The target is the head-to-tail stopper of Stormageddonvirus.

Target sequence: MYIRSCKGHRPPSLTEEIPMNDMMHRPEVSFPLRAIGKGEYEGTKVINGTKVVMNADKSMWAENTWSLHVWTVKADEDGYERYTLIHKSTEWSLKDCRMQAKMIATYEI

Starting nanobody, numbered sequentially along its chain: DVQLVESGGGLVQPGGSLRLSCAASGRGFSEYNMGWFRQAPGKEREFVVAINNGGNTADAVSLEGRFTISRDNAKNTVYLQINSLRPEDTAVYYCASTLDSNILLLPLEGVYDYWGQGTLVTVSS

The two are predicted to dock like this:
């Protein structure tokens, strides 16, 4: 699996005896965002045992402006859920929200 | 028709704790969803924590779990417990309410219909 999408450059600061990438690569984790209303997209998935909710929302006032919010969700013993906002960003497009959602799902959960 | 009055602000030392209260007037408190926001001098007002009418809560990871919301429907009151106070927590704290129960929307200021006047928390170094 050590096929690198980013190639060519390797700083010579370490010995070549260690057969590992400078960066841990993880299998890609898809996170589909589905329409739930006009300009609103949402997905829910369990990643590494953690329930994750992502919401992408188009601005009504600014063109080319989308908000991506990413939440982790933990239920207590009484069934109440605590939603923790772990990522908030402004993106150019829905396509960028989808790309960012995949990156967060792959590397940050 | 809803009036919200915050109380409990004051001067506190770093590392201390403080509990703010928000007393609501009007009918139907148990149907309302409640949020706490804060505004430090020279900064935009920011989301702190919220609780919907079903008891689910929302917070921001940047606040490191130091802020806990609870509600008492019998007393028409919502509380904000602040632990491990830091100088950067110095701000005016606002209580707000909405009938929108979608927990994912409660960080958004525009969702809230009613706002209190705020209570000042000062954390002296």
């Amino acid at each position: 699996m050590y096929i690198r999408s980013c190639k060519g450059h390797r700083p010579p600061s370490l010995t070549e005896e260690i057969p590992m990438n400078d960066m841990m690569h993880r299998p890609e984790v898809s996170f589909p965002l589905r329409a739930i209303g006009k300009g609103e997209y949402e997905g829910t998935k369990v990643i590494n045992g953690t329930k994750v909710v992502m919401n992408a929302d188009k601005s009504m006032w600014a063109e080319n402006t989308w908000s991506l919010h990413v939440w982790t969700v933990k239920a207590d013993e009484d069934g109440y859920e605590r939603y923790t906002l772990i990522h908030k960003s402004t993106e150019w497009s829905l396509k960028d929200c989808r790309m960012q959602a995949k990156m967060i799902a792959t590397y940050e959960i | 028709d809803v009036q919200l009055v915050e109380s409990g602000g004051g001067l506190v030392q770093p590392g201390g704790s403080l509990r703010l209260s928000c007393a609501a007037s009007g009918r139907g408190f148990s149907e309302y969803n409640m949020g706490w926001f804060r505004q430090a001098p020279g900064k935009e007002r920011e989301f702190v924590v919220a609780i919907n009418n079903g008891g689910n809560t929302a917070d921001a990871v940047s606040l490191e779990g130091r802020f806990t919301i609870s509600r008492d429907n019998a007393k028409n009151t919502v509380y904000l417990q602040i632990n491990s106070l830091r100088p950067e927590d110095t701000a005016v704290y606002y209580c707000a309410s909405t009938l929108d129960s979608n927990i994912l929307l409660l960080p958004l200021e525009g969702v809230y219909d009613y706002w209190g006047q705020g209570t000042l928390v000062t954390v002296s170094s």

All structures and changes in binding described here are computed predictions, not laboratory measurements.

We begin with Thr57→Arg + Ala58→Ile, in the binder's CDR2. In the starting nanobody, our reference, Thr57 makes backbone hydrogen bonds with the target's Glu81 and Tyr83, and Ala58 rests against its Trp71. This design comes out far behind in the prediction. Arg57 keeps the backbone bonds and adds salt bridges to target Asp76 and Asp78, and Ile58 reaches target Tyr83, but binder Pro107 loses Trp71. Perhaps the bulkier isoleucine disturbs packing around that ring, though either replacement could be responsible.

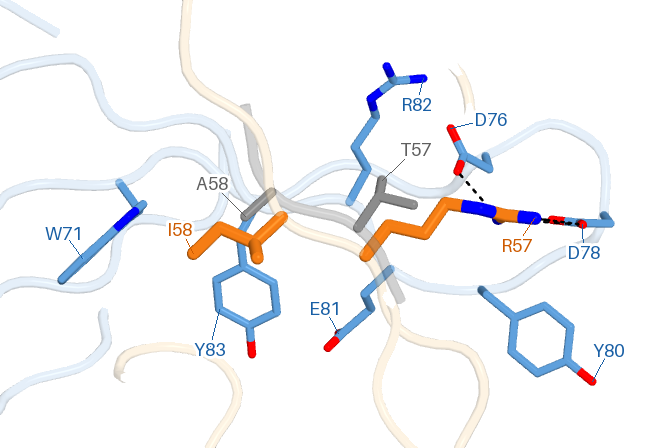
Thr57→Arg + Ala58→Ile, with old side chains in gray, new ones in orange, and target residues, including Trp71, Asp76, Asp78 and Tyr83, in blue. Each close-up shows one of several predicted models, with close polar atoms joined by dashes; the text goes by what most predictions agree on, which may be fewer bonds.

Now take Ile103→Gly + Leu104→Gly, in CDR3. Both original side chains lie against the target's Tyr83, and Leu104 also meets its Val53 and Trp71. Predicted affinity falls sharply. The nanobody can no longer be placed reliably, probably because glycine strips away hydrophobic packing and loosens the loop.

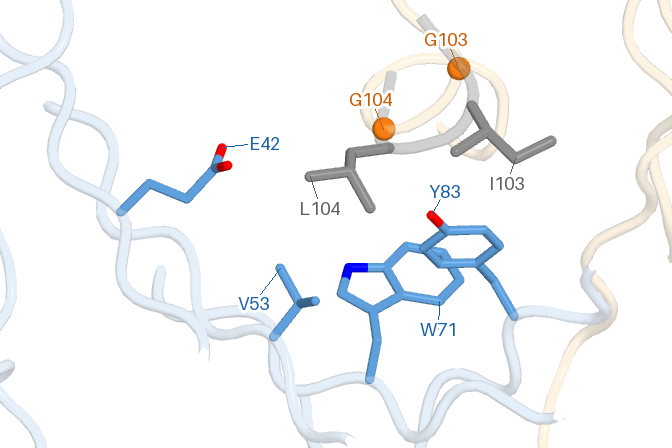
Ile103→Gly + Leu104→Gly, laid onto the reference pose beside target Val53, Trp71 and Tyr83.

Back in CDR2, we have Asn56→Asp + Asp59→Thr. Asn56 hydrogen-bonds to the backbone of target Glu81, while Asp59 pairs with the target backbone at Tyr83 and Leu85 and bonds to Thr84. Predicted binding is much weaker, and no trustworthy pose emerges. A negative charge beside Glu81 may be unwelcome, or threonine may fail to reproduce the side-chain bonding of Asp59.

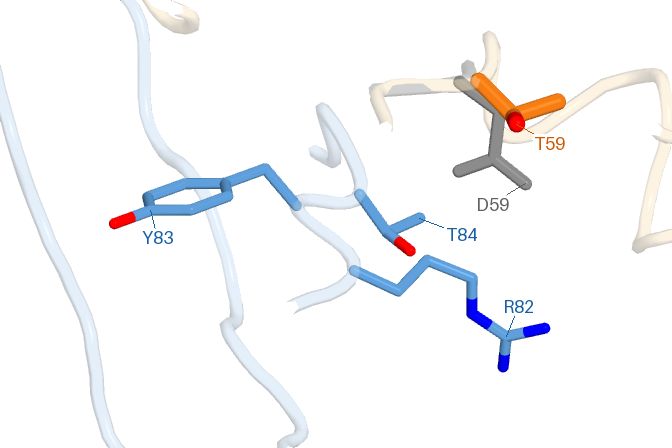
Asp59→Thr, superimposed on the reference pose with target Arg82, Tyr83 and Thr84.

Thr57→Ser + Ile103→Tyr involves both loops. Thr57 pairs with the target strand at Glu81 and Tyr83, and Ile103 leans on that same tyrosine. The design scores far below the reference. Its placement is too uncertain to read contacts from. Serine favors strands less than threonine does, and tyrosine may fit poorly where isoleucine sits, but we cannot separate the two.

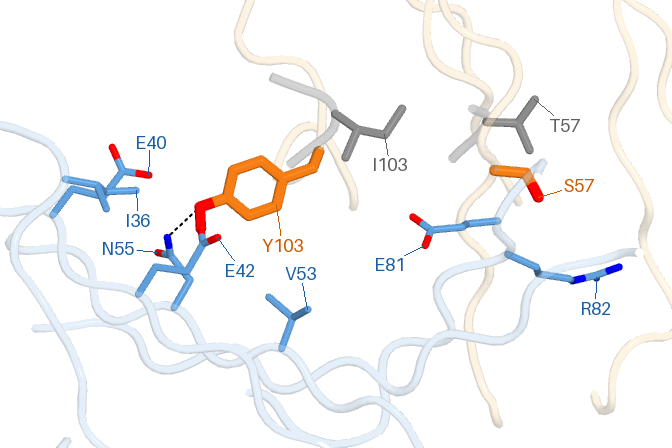
Thr57→Ser + Ile103→Tyr, with target residues including Glu40, Glu42, Val53, Glu81 and Arg82.

Next is Pro107→Ala, at a CDR3 position that touches the target's Trp71. The replacement is predicted to be harmless, but brings no gain and is not kept. Alanine touches the same tryptophan, which suggests that the proline ring itself is dispensable.

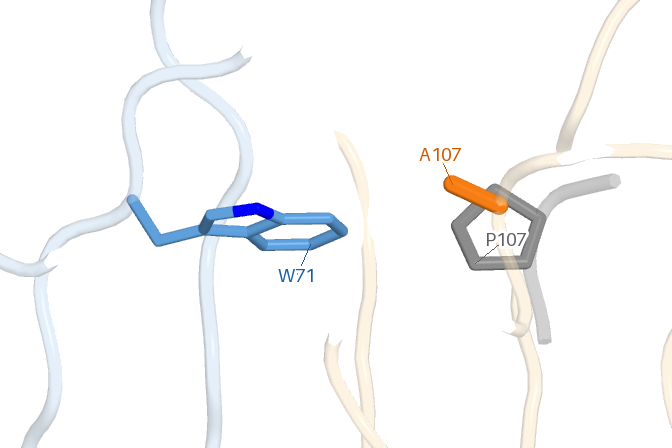
Pro107→Ala beside target Trp71.

Consider Asn56→Ser + Ala58→His, where the original CDR2 residues contact target Glu81 and Trp71, respectively. Predicted affinity drops a long way, leaving no dependable picture of the complex. Serine may be too short to reach the Glu81 backbone, and histidine may be too large for the space beside Trp71.

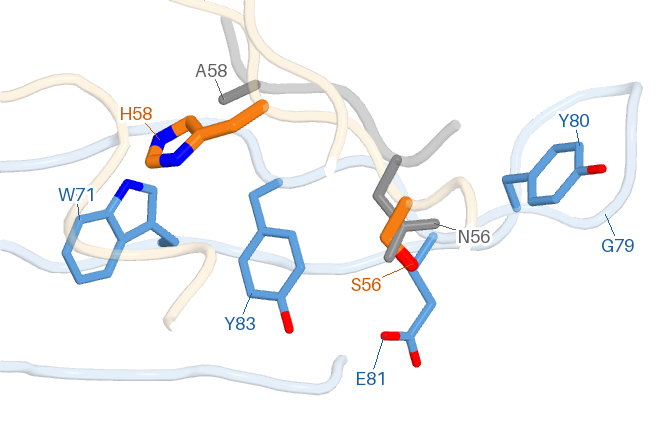
Asn56→Ser + Ala58→His, with target Trp71, Tyr80, Glu81 and Tyr83.

Asn56→Ser + Leu104→Phe gives that serine a different partner. Asn56 bonds to target Glu81, and Leu104 sits among target Val53, Trp71 and Tyr83. The pair is predicted to be very harmful. The nanobody shifts: Ser56 only grazes target Tyr80 and Glu81, Phe104 retains just Tyr83, and the binder's framework residue Val61 leaves target Thr84. The rigid ring may not fit leucine's space, though the lost hydrogen bond could matter as much.

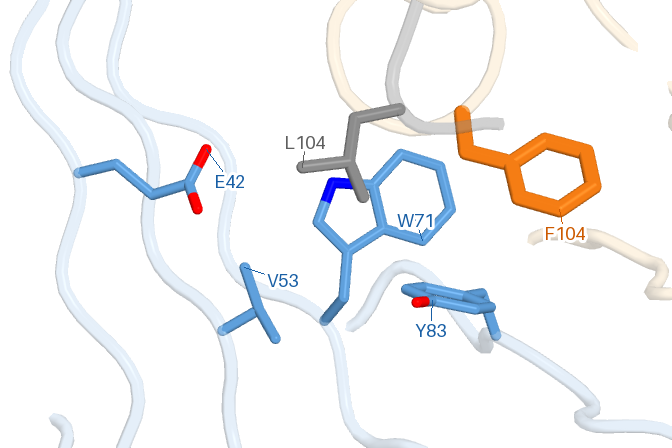
Leu104→Phe among target Glu42, Val53, Trp71 and Tyr83.

We turn to Gly55→Arg + Leu105→Tyr. Gly55, in CDR2, just brushes the target's Tyr80, and Leu105, in CDR3, has no consistent partner. This design comes out ahead in the prediction and becomes the reference. Arg55 lies against Tyr80, and Tyr105 both touches and hydrogen-bonds to target Asp57, although binder Val61 loses its contact with target Thr84. The gain plausibly comes from engaging positions that contributed little, but we cannot credit either one alone.

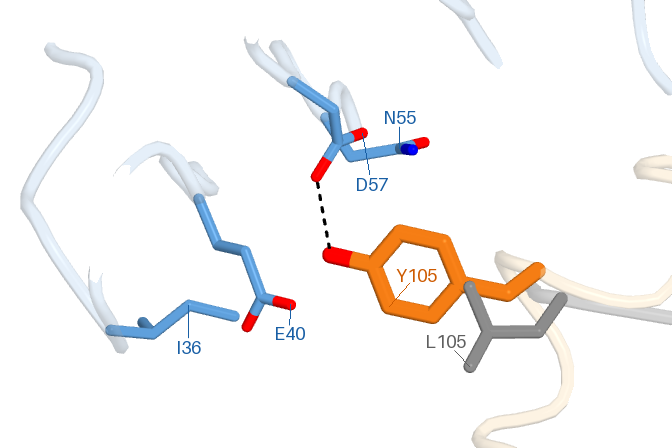
Leu105→Tyr, with target Ile36, Glu40, Asn55 and Asp57.

On that background comes Ile103→Val + Tyr105→Pro, changing the CDR3 residues that meet target Tyr83 and Asp57. Predicted binding is far weaker. The pose moves, Val103 finds no lasting contact, Pro105 merely skims target Trp71, and binder Leu104 comes away from that ring. Proline cannot make tyrosine's hydrogen bond and may reshape the loop, while valine has less reach than isoleucine.

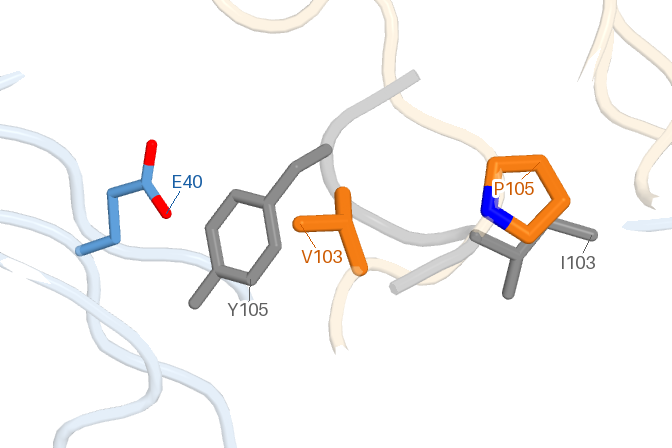
Ile103→Val + Tyr105→Pro near target Glu40, with the reference binder laid onto the new pose.

With Pro107→Ile we revisit the CDR3 proline resting on target Trp71. Predicted affinity rises, and the reference now carries Ile107 along with Arg55 and Tyr105. Isoleucine keeps Trp71 and also reaches the target's His69. Since alanine here makes no difference in the earlier background, the benefit seems to come from a larger nonpolar side chain covering more surface.

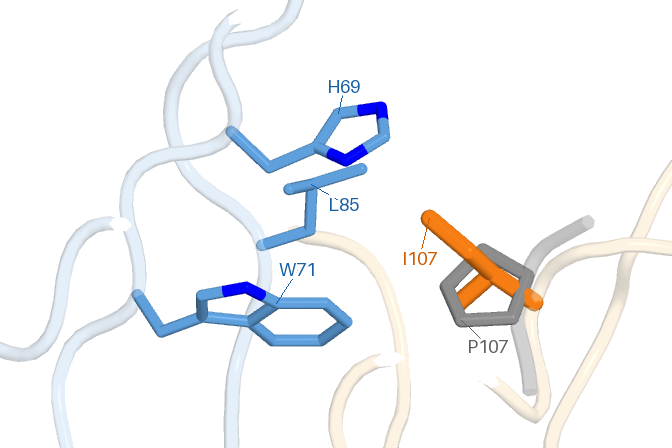
Pro107→Ile beside target His69, Trp71 and Leu85.

The next design is Asp59→Ala. In the current reference, this CDR2 aspartate forms a salt bridge with target Arg82, besides bonding to Thr84 and to the backbone of Tyr83 and Leu85. It scores far below the reference, with no convincing placement on the target. Alanine can still make backbone hydrogen bonds, so the carboxylate is probably what is missed.

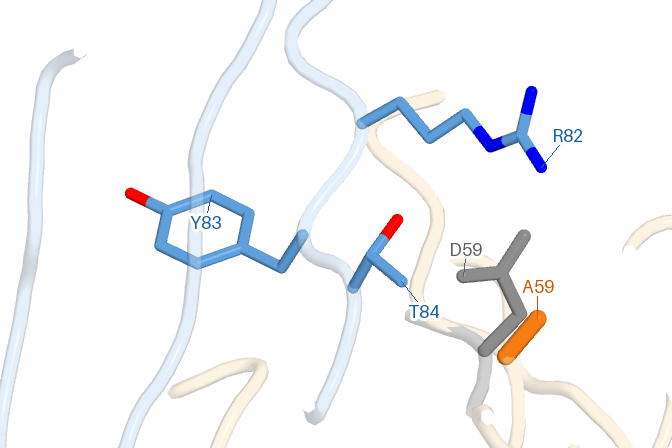
Asp59→Ala, overlaid on the reference pose with target Arg82, Tyr83 and Thr84.

Ile107→Arg changes the CDR3 side chain that covers target His69 and Trp71. The prediction puts this design far behind, and its pose is uncertain. This patch accepts proline, alanine and isoleucine, so a long, charged side chain is likely a poor match for it.

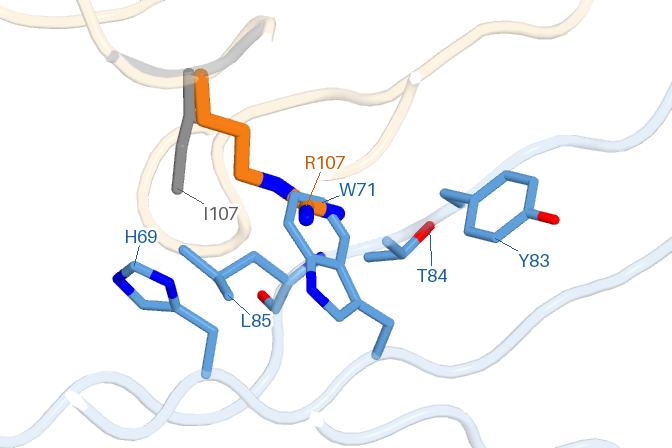
Ile107→Arg, laid onto the reference pose near target His69, Trp71, Tyr83 and Leu85.

In Arg55→Tyr + Asp59→Asn, we change the CDR2 arginine lying on target Tyr80 and the aspartate paired with target Arg82. Predicted affinity falls steeply. In a shifted pose, Tyr55 has no stable partner, Asn59 hardly reaches target Tyr83, and binder Leu104 loses target Glu42, Val53 and Asn55. Asparagine has nearly aspartate's shape without its charge, so the result fits a need for that charge, although Tyr55 may contribute.

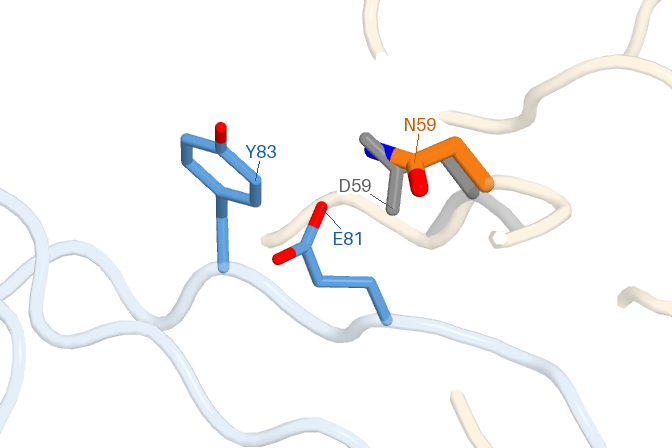
Asp59→Asn near target Glu81 and Tyr83, with the reference binder superimposed on the new pose.

Now for Ile103→Trp, at the CDR3 contact with target Tyr83. This replacement is predicted to be strongly harmful. Tryptophan still meets Tyr83, and binder Tyr105 even gains a hydrogen bond to target Glu40, but neighboring Leu104 loses target Glu42, Val53 and Asn55. The large ring appears to keep its own contact at its neighbor's expense.

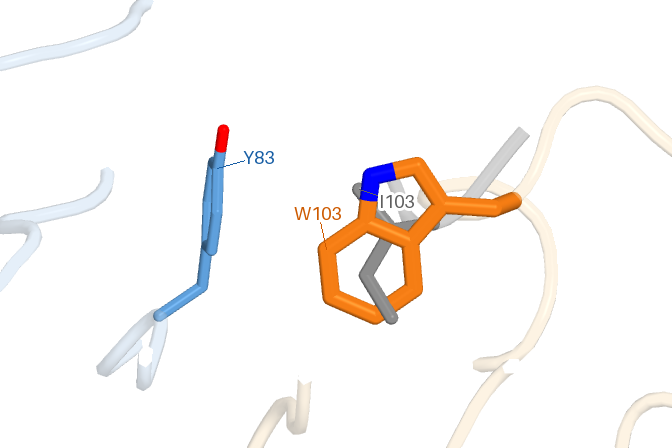
Ile103→Trp beside target Tyr83.

Gly54→Asp alters a CDR2 residue in only glancing contact with target Tyr80. Predicted binding is essentially unchanged, and the reference keeps glycine. Aspartate engages Tyr80 just as little, so this position probably lies at the edge of the interface.

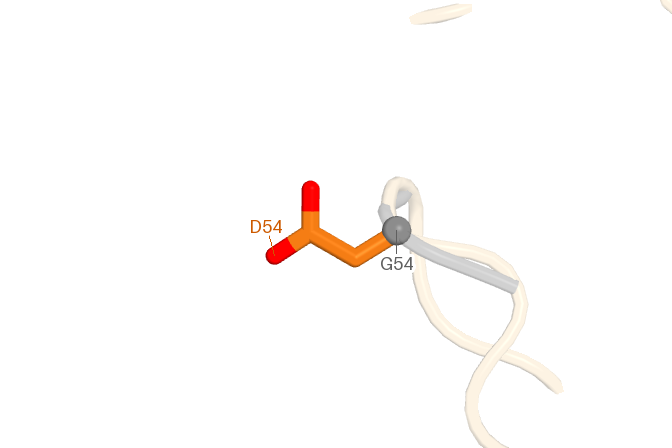
Gly54→Asp, with no target residue near enough to be drawn.

Leu104→Met replaces the CDR3 leucine nestled among target Glu42, Val53, Asn55, Trp71 and Tyr83. The design scores below the reference. Methionine holds on to Val53, Trp71 and Tyr83 but gives up the others, and binder Tyr105 parts from target Asp57. Being hydrophobic is apparently not enough here; leucine's branched shape may help position this stretch of the loop.

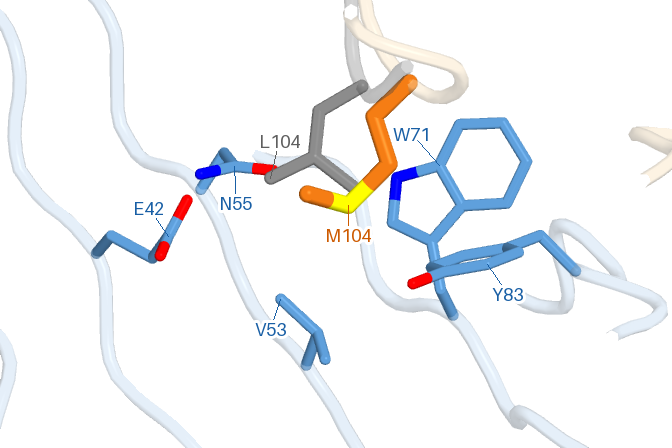
Leu104→Met among target Glu42, Val53, Asn55, Trp71 and Tyr83.

Ala58→Ile + Ile103→Tyr combines the CDR2 position touching target Trp71 with the CDR3 position touching target Tyr83. It comes out well behind in the prediction, by a large margin. Both new residues keep those partners, yet binder Leu104 loses target Glu42 and Val53. As with tryptophan at 103, added bulk may unseat the leucine, though neither replacement is tested alone.

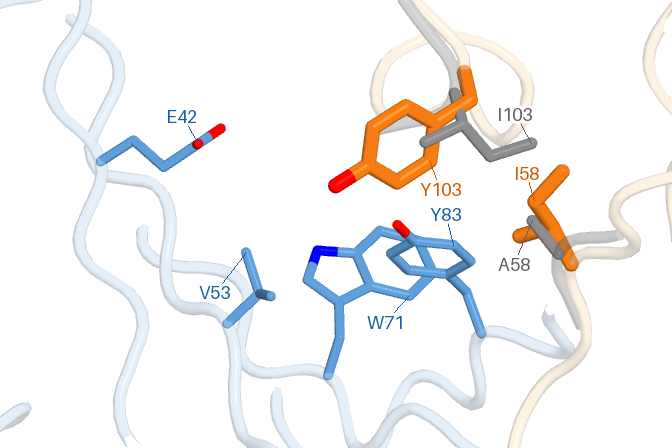
Ala58→Ile + Ile103→Tyr, with target Glu42, Val53, Trp71 and Tyr83.

Take Ala58→Gly + Asp59→Tyr, in CDR2. The alanine touches target Trp71, and the aspartate bonds along the target strand from Arg82 to Leu85. Predicted binding is much weaker, and the nanobody has no well-defined position. Losing the carboxylate is again a likely cause, and glycine may add to it by making the backbone more flexible.

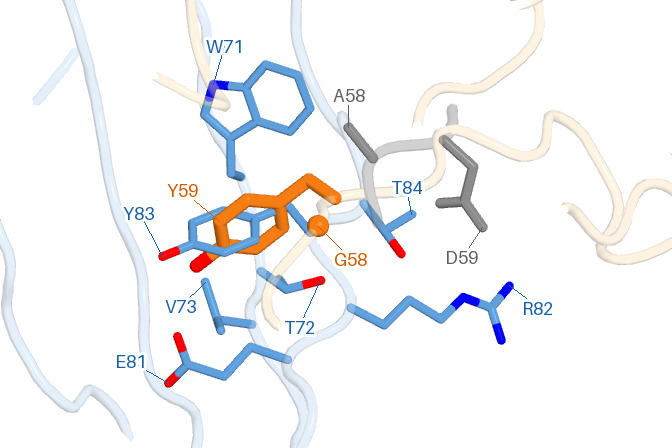
Ala58→Gly + Asp59→Tyr, overlaid on the reference pose near target Trp71, Arg82, Tyr83 and Thr84.

Asn56→Thr changes the CDR2 residue that rests on target Glu81 and hydrogen-bonds to its backbone. The design scores about level with the reference, so asparagine stays. Threonine loses the hydrogen bond but touches both Glu81 and target Tyr83, suggesting that the bond is dispensable or that the added packing compensates.

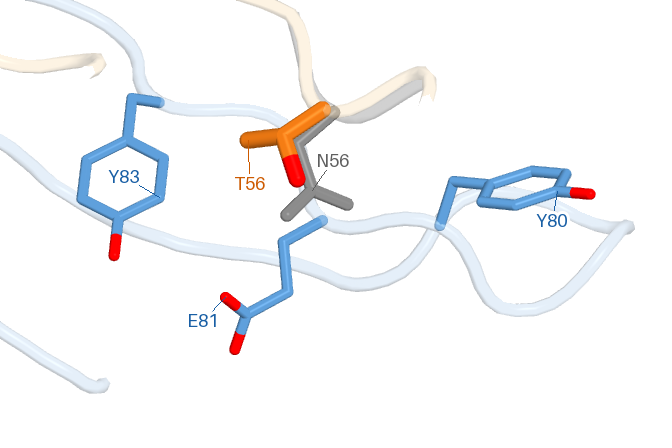
Asn56→Thr beside target Tyr80, Glu81 and Tyr83.

The best design overall is therefore Gly55→Arg + Leu105→Tyr + Pro107→Ile, and its predicted binding is far stronger than that of the starting nanobody, with a confidently modelled interface.

Final sequence: DVQLVESGGGLVQPGGSLRLSCAASGRGFSEYNMGWFRQAPGKEREFVVAINNGRNTADAVSLEGRFTISRDNAKNTVYLQINSLRPEDTAVYYCASTLDSNILYLILEGVYDYWGQGTLVTVSS

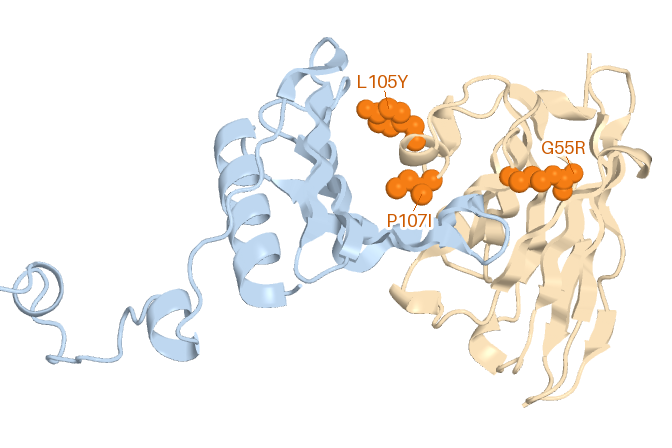
The whole final complex, with the target in pale blue, the binder in pale orange, and the side chains that differ from the start as orange spheres.

So what does this target want from a binder? The predictions favor, first, a backbone that pairs with the target strand at Glu81, Tyr83 and Leu85, supplied here by binder Thr57, Asp59 and Val61. They favor aspartate at 59, where it can meet target Arg82 and Thr84; every design that replaces it falls far behind. Threonine at 57 and a small alanine at 58 are the safest choices, although those positions change only in pairs. Binder position 56 accepts asparagine or threonine, and 54 tolerates aspartate.

Second, the predictions favor branched aliphatic side chains from CDR3 over the target's Val53, His69, Trp71 and Tyr83: isoleucine at 103, leucine at 104 and isoleucine at 107. Around that core, they favor binder Arg55 against target Tyr80 together with binder Tyr105 hydrogen-bonded to target Asp57, a benefit seen only for the pair.

What they argue against is aromatic bulk at binder positions 103 and 104, stripping those side chains away, methionine at 104, arginine at 107, and loss of the charge at 59. New salt bridges or hydrogen bonds do not by themselves raise predicted affinity. The designs that come out ahead add contacts while leaving the strand pairing and the packing around Leu104 in place.